# A nanobody at the edge of a bacterial β-sheet

An isoleucine stands out from a β-strand of the target, a bacterial T9SS type A sorting domain-containing protein. It offers a binder both a hydrophobic side chain to cover and a backbone to pair with. The binder here is a nanobody (VHH). All structures are computed, and every effect described reflects how a prediction model rates the interface, with nothing measured.

Target sequence: NDKESRLSVYPSFVDHEVNIKGIPQTDSPTKIYIFNSSGEVLYIKEVYDNKQITVDCSGFNAGVYFVKVVSGNISMSERFIKK

Starting nanobody: EVQLVESGGGLVQPGGSLRLSCAASGFTSDISVMYWVRQAPGKGLEWVATILWDGSDKYYVDSVKGRFTISRDNAKKSLYLQMNSLRAEDTAVYYCARVDMSALSSREYEPLGIYRGQGTLVTVSS

Here is the predicted structure of the unmutated complex.
Amino acid sequence: NDKESRLSVYPSFVDHEVNIKGIPQTDSPTKIYIFNSSGEVLYIKEVYDNKQITVDCSGFNAGVYFVKVVSGNISMSERFIKK
Amino acid sequence: EVQLVESGGGLVQPGGSLRLSCAASGFTSDISVMYWVRQAPGKGLEWVATILWDGSDKYYVDSVKGRFTISRDNAKKSLYLQMNSLRAEDTAVYYCARVDMSALSSREYEPLGIYRGQGTLVTVSS
Repeated sequence: NDKESRLSVYPSFVDHEVNIKGIPQTDSPTKIYIFNSSGEVLYIKEVYDNKQITVDCSGFNAGVYFVKVVSGNISMSERFIKK
Repeated sequence: EVQLVESGGGLVQPGGSLRLSCAASGFTSDISVMYWVRQAPGKGLEWVATILWDGSDKYYVDSVKGRFTISRDNAKKSLYLQMNSLRAEDTAVYYCARVDMSALSSREYEPLGIYRGQGTLVTVSS
């Protein structure tokens, strides 16, 4: 519950790379999605641990982006702004 | 040559139901993420729901959870949105959309192409 609300996505204003921390530990693989405000999925990664992820956003257009993390029945979301 | 064609929109009373369909043709990639977006009058695009290529993972914007169900039939190359308990604020043009994905590495994917149909109008009004 508190762990589910603690997904950390930083910095909030991204030049080149966004960092994703606070990924939950479950018995299932964890899927990480980045999508824009129009729902276009720009990145998918599947991981089997809860280590921090760094994603290269240099090719992203300026705008609001959403990070969704899904692990088993747990779903967490946060946002960032690409400059 | 690629095409996404939506259907099933119309006028419905609050509390009613509609099922939207989207036929995909001309696509050659087996790895695609399909989704619905909508645009209410005078507003920007709002993401509604997403489904992965194998149909196992489905995600929804909070405002539609429990009321809308996304699904796909890969044999028929079709995407669906079952909309129940419709509200006035669901009035919008609904667009079928698709991202073809390619692998960056093991278990990482990036877009090859991003596509959106012409839309189908849903009006929820007394």

Residues are numbered consecutively along each chain, without an antibody scheme. The isoleucine is target I44, covered by binder W53, M101 and Y109. The nanobody's CDR3 follows this strand, CDR1 meets the loop at target G39 and E40, and CDR2 lies over target K31 and Y33. Each round makes replacements in the baseline, the best nanobody so far.

## CDR3 along the target's loop and strand

The first round tests V99L, in a CDR3 valine that only grazes target E40 and V41. The calculation strongly disfavors it. No reliable pose emerges, so the cause is uncertain, but the longer leucine may crowd the space beside the target's loop.

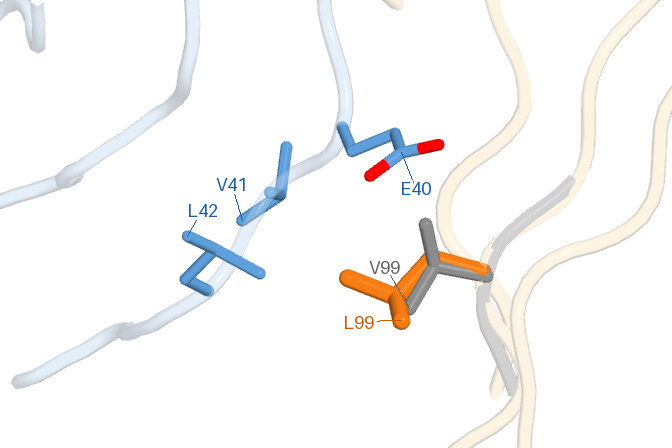
V99L is overlaid on the baseline pose near target E40, V41 and L42, with the old side chain gray, the new one orange and target residues blue. Each close-up shows one of several predicted models, with close polar atoms joined by dashes; the text follows the consensus of the predictions, so the two can differ.

E108W replaces a glutamate that hydrogen-bonds to target Y43 and rests against K45. It is predicted to impair binding severely, and the nanobody cannot be placed with confidence. Tryptophan cannot accept a hydrogen bond as a carboxylate does, and its bulky, neutral ring probably suits this polar spot less well.

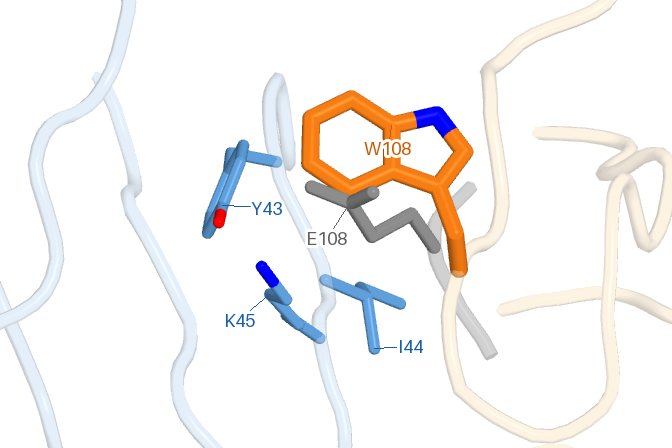
E108W is shown beside target Y43, I44 and K45.

V99I+I114K alters the valine next to target E40 and V41, along with an isoleucine that leans on E40. The variant is far inferior by the score and has no dependable pose. A lysine near a glutamate might promise a salt bridge, but any such attraction evidently does not offset the cost of the pair.

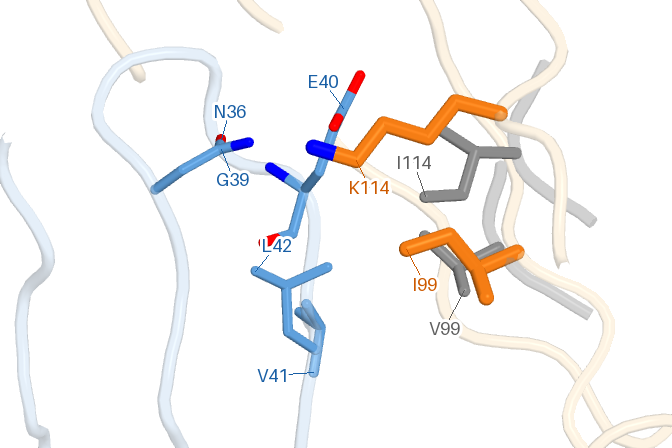
V99I+I114K is overlaid on the baseline pose near target G39, E40 and V41.

E110D shortens a glutamate that just brushes target L42. The modelled interface deteriorates sharply, leaving no trustworthy arrangement of the chains. So faint a contact does not explain the loss. Since the charge is unchanged, side-chain reach or aspartate's different backbone preferences may be responsible.

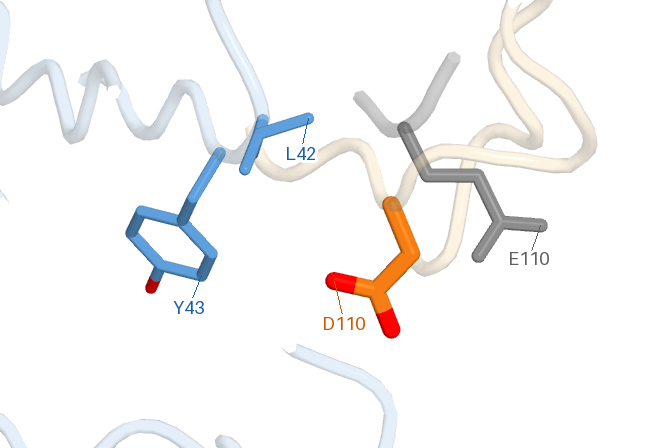
E110D is shown with target L42 and Y43.

P111Q+I114D puts polar groups in place of a proline lying against target L42 and the isoleucine against target E40. The pair is heavily disfavored by the calculation, and its placement is unresolved. Lost nonpolar contact could contribute, as could repulsion between the new aspartate and target E40.

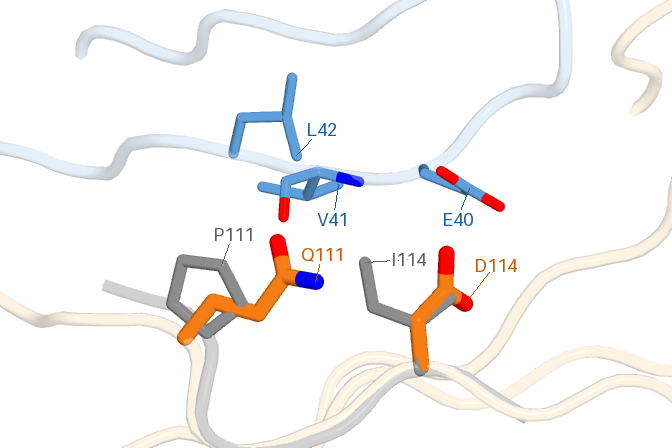
P111Q+I114D is overlaid on the baseline pose beside target E40, V41 and L42.

## CDR3 and the neighboring binder loops

The starting nanobody is still the baseline for Y35S+R107M+I114H. Binder Y35, in CDR1, covers target G39 and E40, and binder I114 also meets E40. Binder R107 pairs its backbone with target E46, lies against E46 and Y48, and hydrogen-bonds to Y48. The combination is predicted to impair binding greatly. With no credible pose to inspect, a reasonable guess is that it loosens both ends of the contact along the strand.

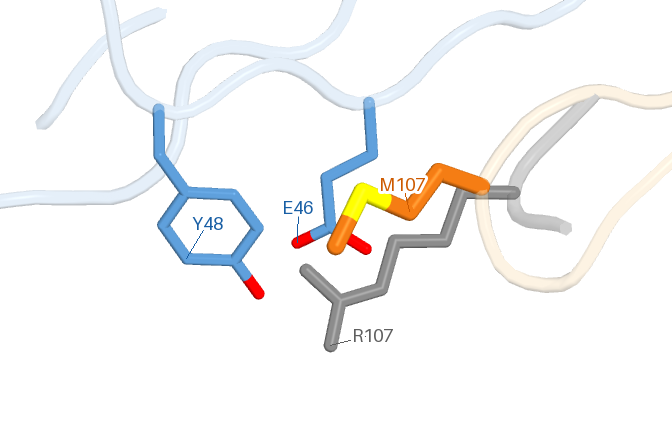
R107M is shown next to target E46 and Y48.

Y35S+V99H concentrates on the target's loop, where the tyrosine covers G39 and E40 and the valine skims E40 and V41. By the score, this variant is much inferior, and its pose is uncertain. Serine would leave the ring's space empty, while histidine would add polar bulk nearby, and either could be costly.

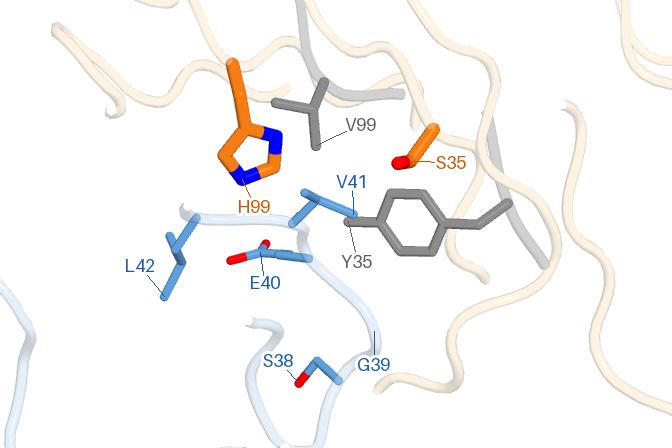
Y35S+V99H is shown against target S38 through L42.

Y35H+L52R+P111F spans the CDRs, changing the tyrosine over target G39 and E40, the leucine on target Y33 and the proline on target L42. The modelled interface deteriorates badly and yields no convincing complex. Polar groups at two packing sites and a large ring at the third may all fit poorly, though their effects cannot be separated.

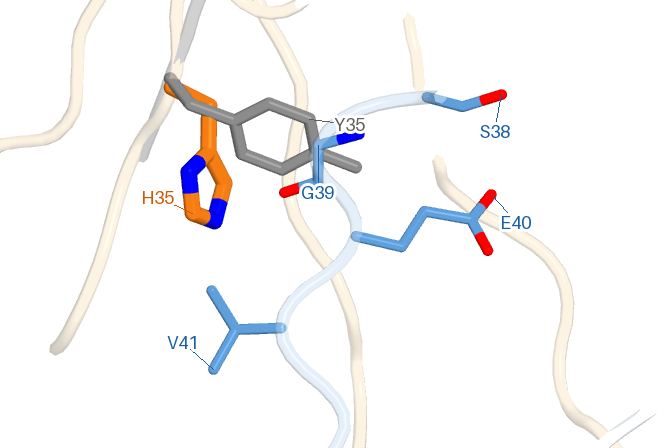
Y35H is overlaid on the baseline pose beside target S38, G39, E40 and V41.

## The strand from target L42 to E46

V99S+E108Q+P111Y replaces the valine near target E40 and V41, the glutamate at target Y43 and K45, and the proline on target L42. The calculation disfavors it by a wide margin, without settling on a pose. Glutamine could keep a hydrogen bond but gives up the negative charge beside K45, and the size changes at the other positions may matter just as much.

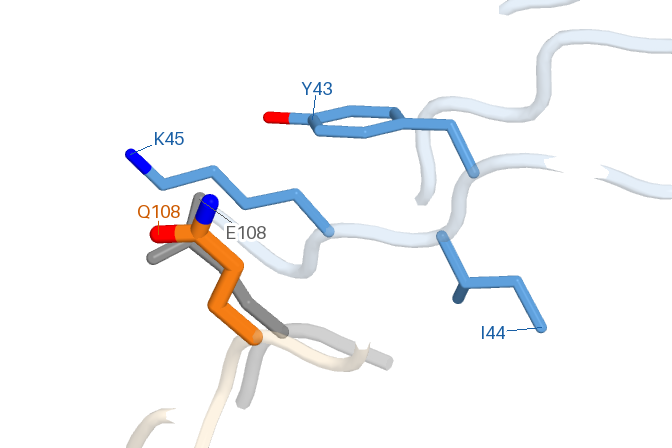
E108Q is shown with target Y43, I44 and K45.

R107Y+I114H substitutes rings for the arginine at target E46 and Y48 and the isoleucine at target E40. Predicted binding is severely impaired, and no new contacts can be trusted. Every variant lacking binder I114 fares poorly, which hints that its aliphatic contact is useful, although it is never replaced alone.

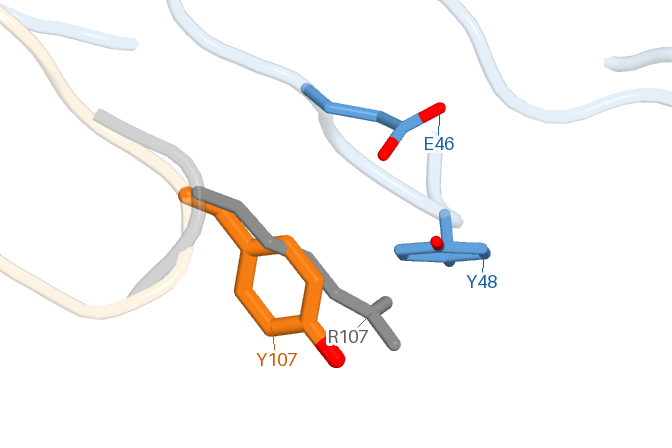
R107Y is shown near target E46 and Y48.

R107G+P111A removes the arginine side chain from target E46 and Y48 and exchanges the proline on target L42 for alanine. The pair is favored by the calculation and becomes the baseline. Binder G107 keeps the backbone hydrogen bond to target E46, while A111 still touches target L42 and gains a backbone hydrogen bond to it.

Proline has no amide hydrogen to donate, whereas alanine does, so P111A plausibly extends the pairing along the strand by enough to outweigh the lost arginine contacts. This remains an inference, because the replacements arrive together.

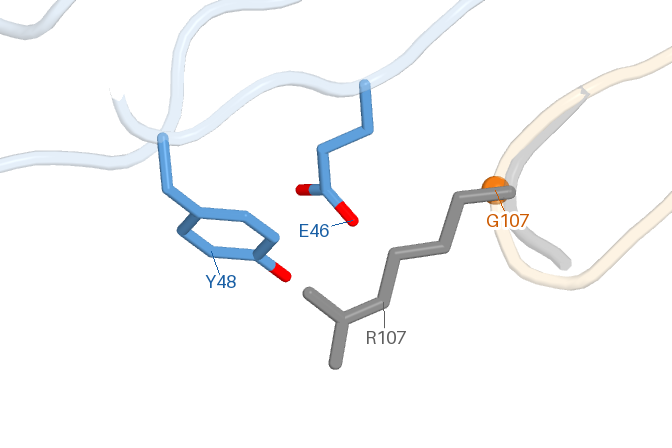
R107G is shown beside target E46 and Y48.

## The sheet face and the flanks of the strand

L52D+M101L+G107Y changes the leucine on target Y33, a methionine now resting on target Y43 and I44, and the glycine paired with target E46. The result is about level by the score, and the baseline stays. The nanobody adopts a different pose, however: D52 forms a salt bridge with target R79, L101 meets target S77, and Y107 lies against target K68. The tie therefore says little about how these side chains would suit the original site.

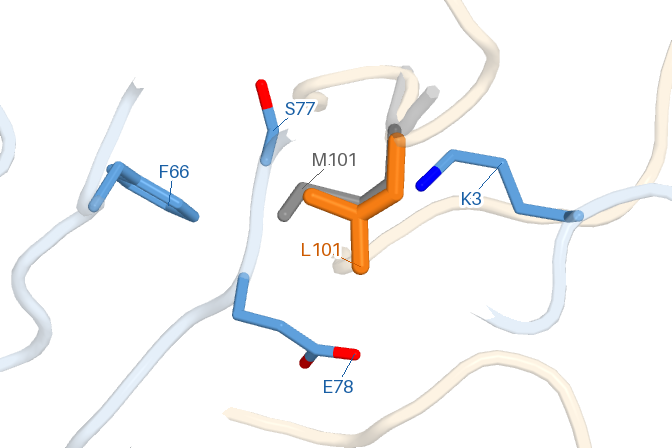
M101L is shown near target K3, F66, S77 and E78, with the old binder overlaid on the new pose.

M34D+S102I+G107R alters a CDR1 methionine and a CDR3 serine, neither in lasting contact with the target, and the glycine whose backbone pairs with target E46. The modelled interface improves, and all three replacements are carried forward. Binder R107 keeps the backbone bond and again lies against target E46 and Y48, while binder Y35 loses its contact with target G39. The arginine's added surface may help, but D34 and I102, which still make no persistent target contact, could also act by shaping the loops.

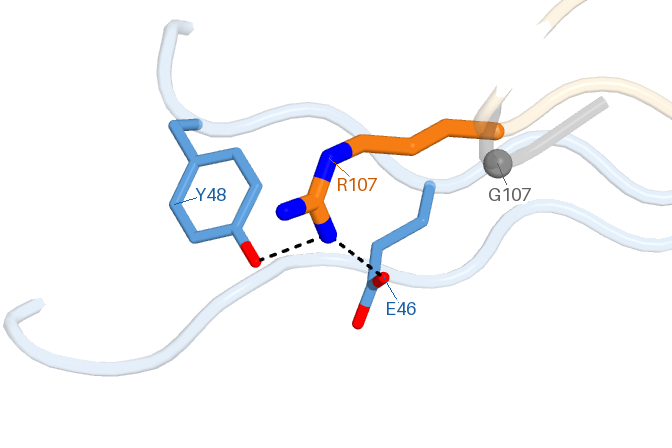
G107R is shown with target E46 and Y48.

M101V replaces the methionine that covers target I44. The variant is far inferior to the new baseline by the score and lacks a well-defined pose. Valine is also hydrophobic, but it is short and branches close to the backbone, so it probably cannot reach across the isoleucine as flexible methionine does.

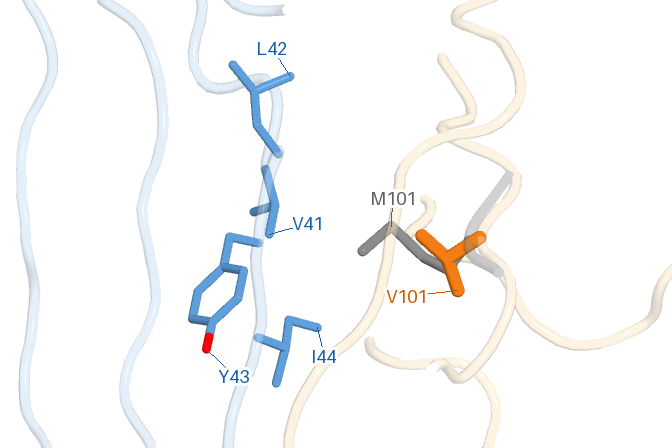
M101V is overlaid on the baseline pose beside target V41, L42, Y43 and I44.

V99I+R107M+A111R changes the valine, now seated against target E40, the arginine at target E46 and Y48, and the alanine paired with target L42. It is strongly disfavored by the calculation, which gives no reliable geometry. Crowding at binder position 99 or 111 is plausible, as is a cost for removing the positive charge near target E46.

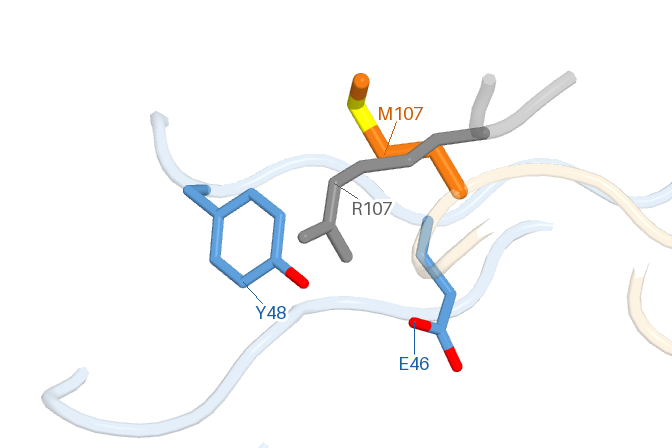
R107M is shown alongside target E46 and Y48.

E110R reverses the charge of a glutamate in only glancing contact with target L42 and Y43. It is predicted to improve binding and joins the baseline. Binder R110 hydrogen-bonds to the backbone of target D56, and as the sole replacement it can take the credit. Its length and hydrogen-bond donors probably let it reach a partner unavailable to glutamate or the shorter aspartate. The positive charge may also suit the surroundings of D56, though no salt bridge is modelled.

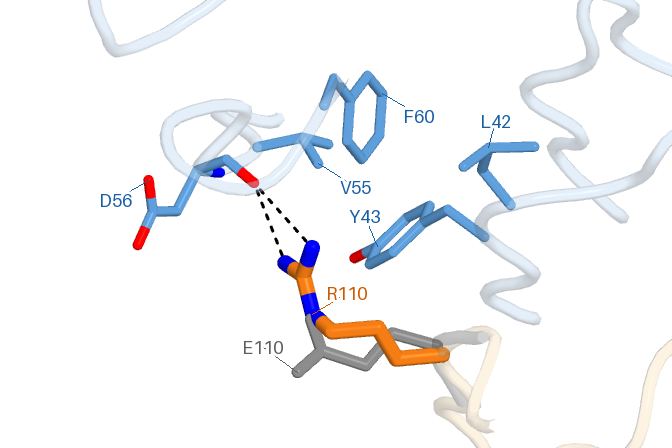
E110R is shown with target L42, Y43, V55, D56 and F60.

## The interface as a whole

The best design of the series carries M34D+S102I+E110R+P111A relative to the start, with arginine again at position 107. It is far superior to the starting nanobody by the score, and its interface is predicted with confidence.

Final nanobody: EVQLVESGGGLVQPGGSLRLSCAASGFTSDISVDYWVRQAPGKGLEWVATILWDGSDKYYVDSVKGRFTISRDNAKKSLYLQMNSLRAEDTAVYYCARVDMIALSSREYRALGIYRGQGTLVTVSS

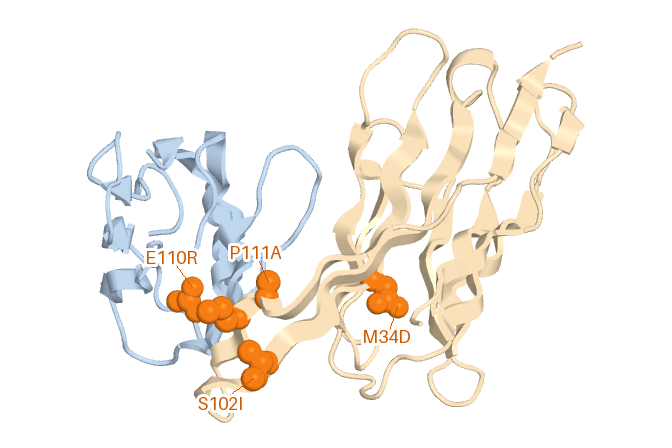
The final complex is shown with the target pale blue, the binder pale orange and the side chains that differ from the start as orange spheres.

The predictions favor a CDR3 that pairs with the target's strand, joining the backbones of binder R107, Y109 and A111 to target E46, I44 and L42, respectively. At binder position 111, a small residue with a free amide hydrogen appears to suit that pairing. Around it, the single replacements point to a long, flexible hydrophobic residue at 101 over target I44, a glutamate at 108 beside target Y43 and K45, and a long hydrogen-bond donor at 110 reaching the backbone of target D56.

At the target's loop, the favored design keeps aromatic Y35 and aliphatic V99 and I114 around target E40, with binder V33 on target V41 and binder W47 on target G39. In CDR2, L52 and Y59 meet target Y33, W53 covers target I44, and D57 forms a salt bridge with target K31, although no round isolates these CDR2 contacts.

The clearest things to avoid, according to the predictions, are leucine at binder position 99, valine at 101, tryptophan at 108 and aspartate at 110. Serine or histidine at 35, large residues at 111 and polar residues at 114 are also suspect, but only on the evidence of combinations. Along this strand, even a conservative replacement can be predicted to impair binding severely, so side-chain length and shape deserve as much attention as chemical class.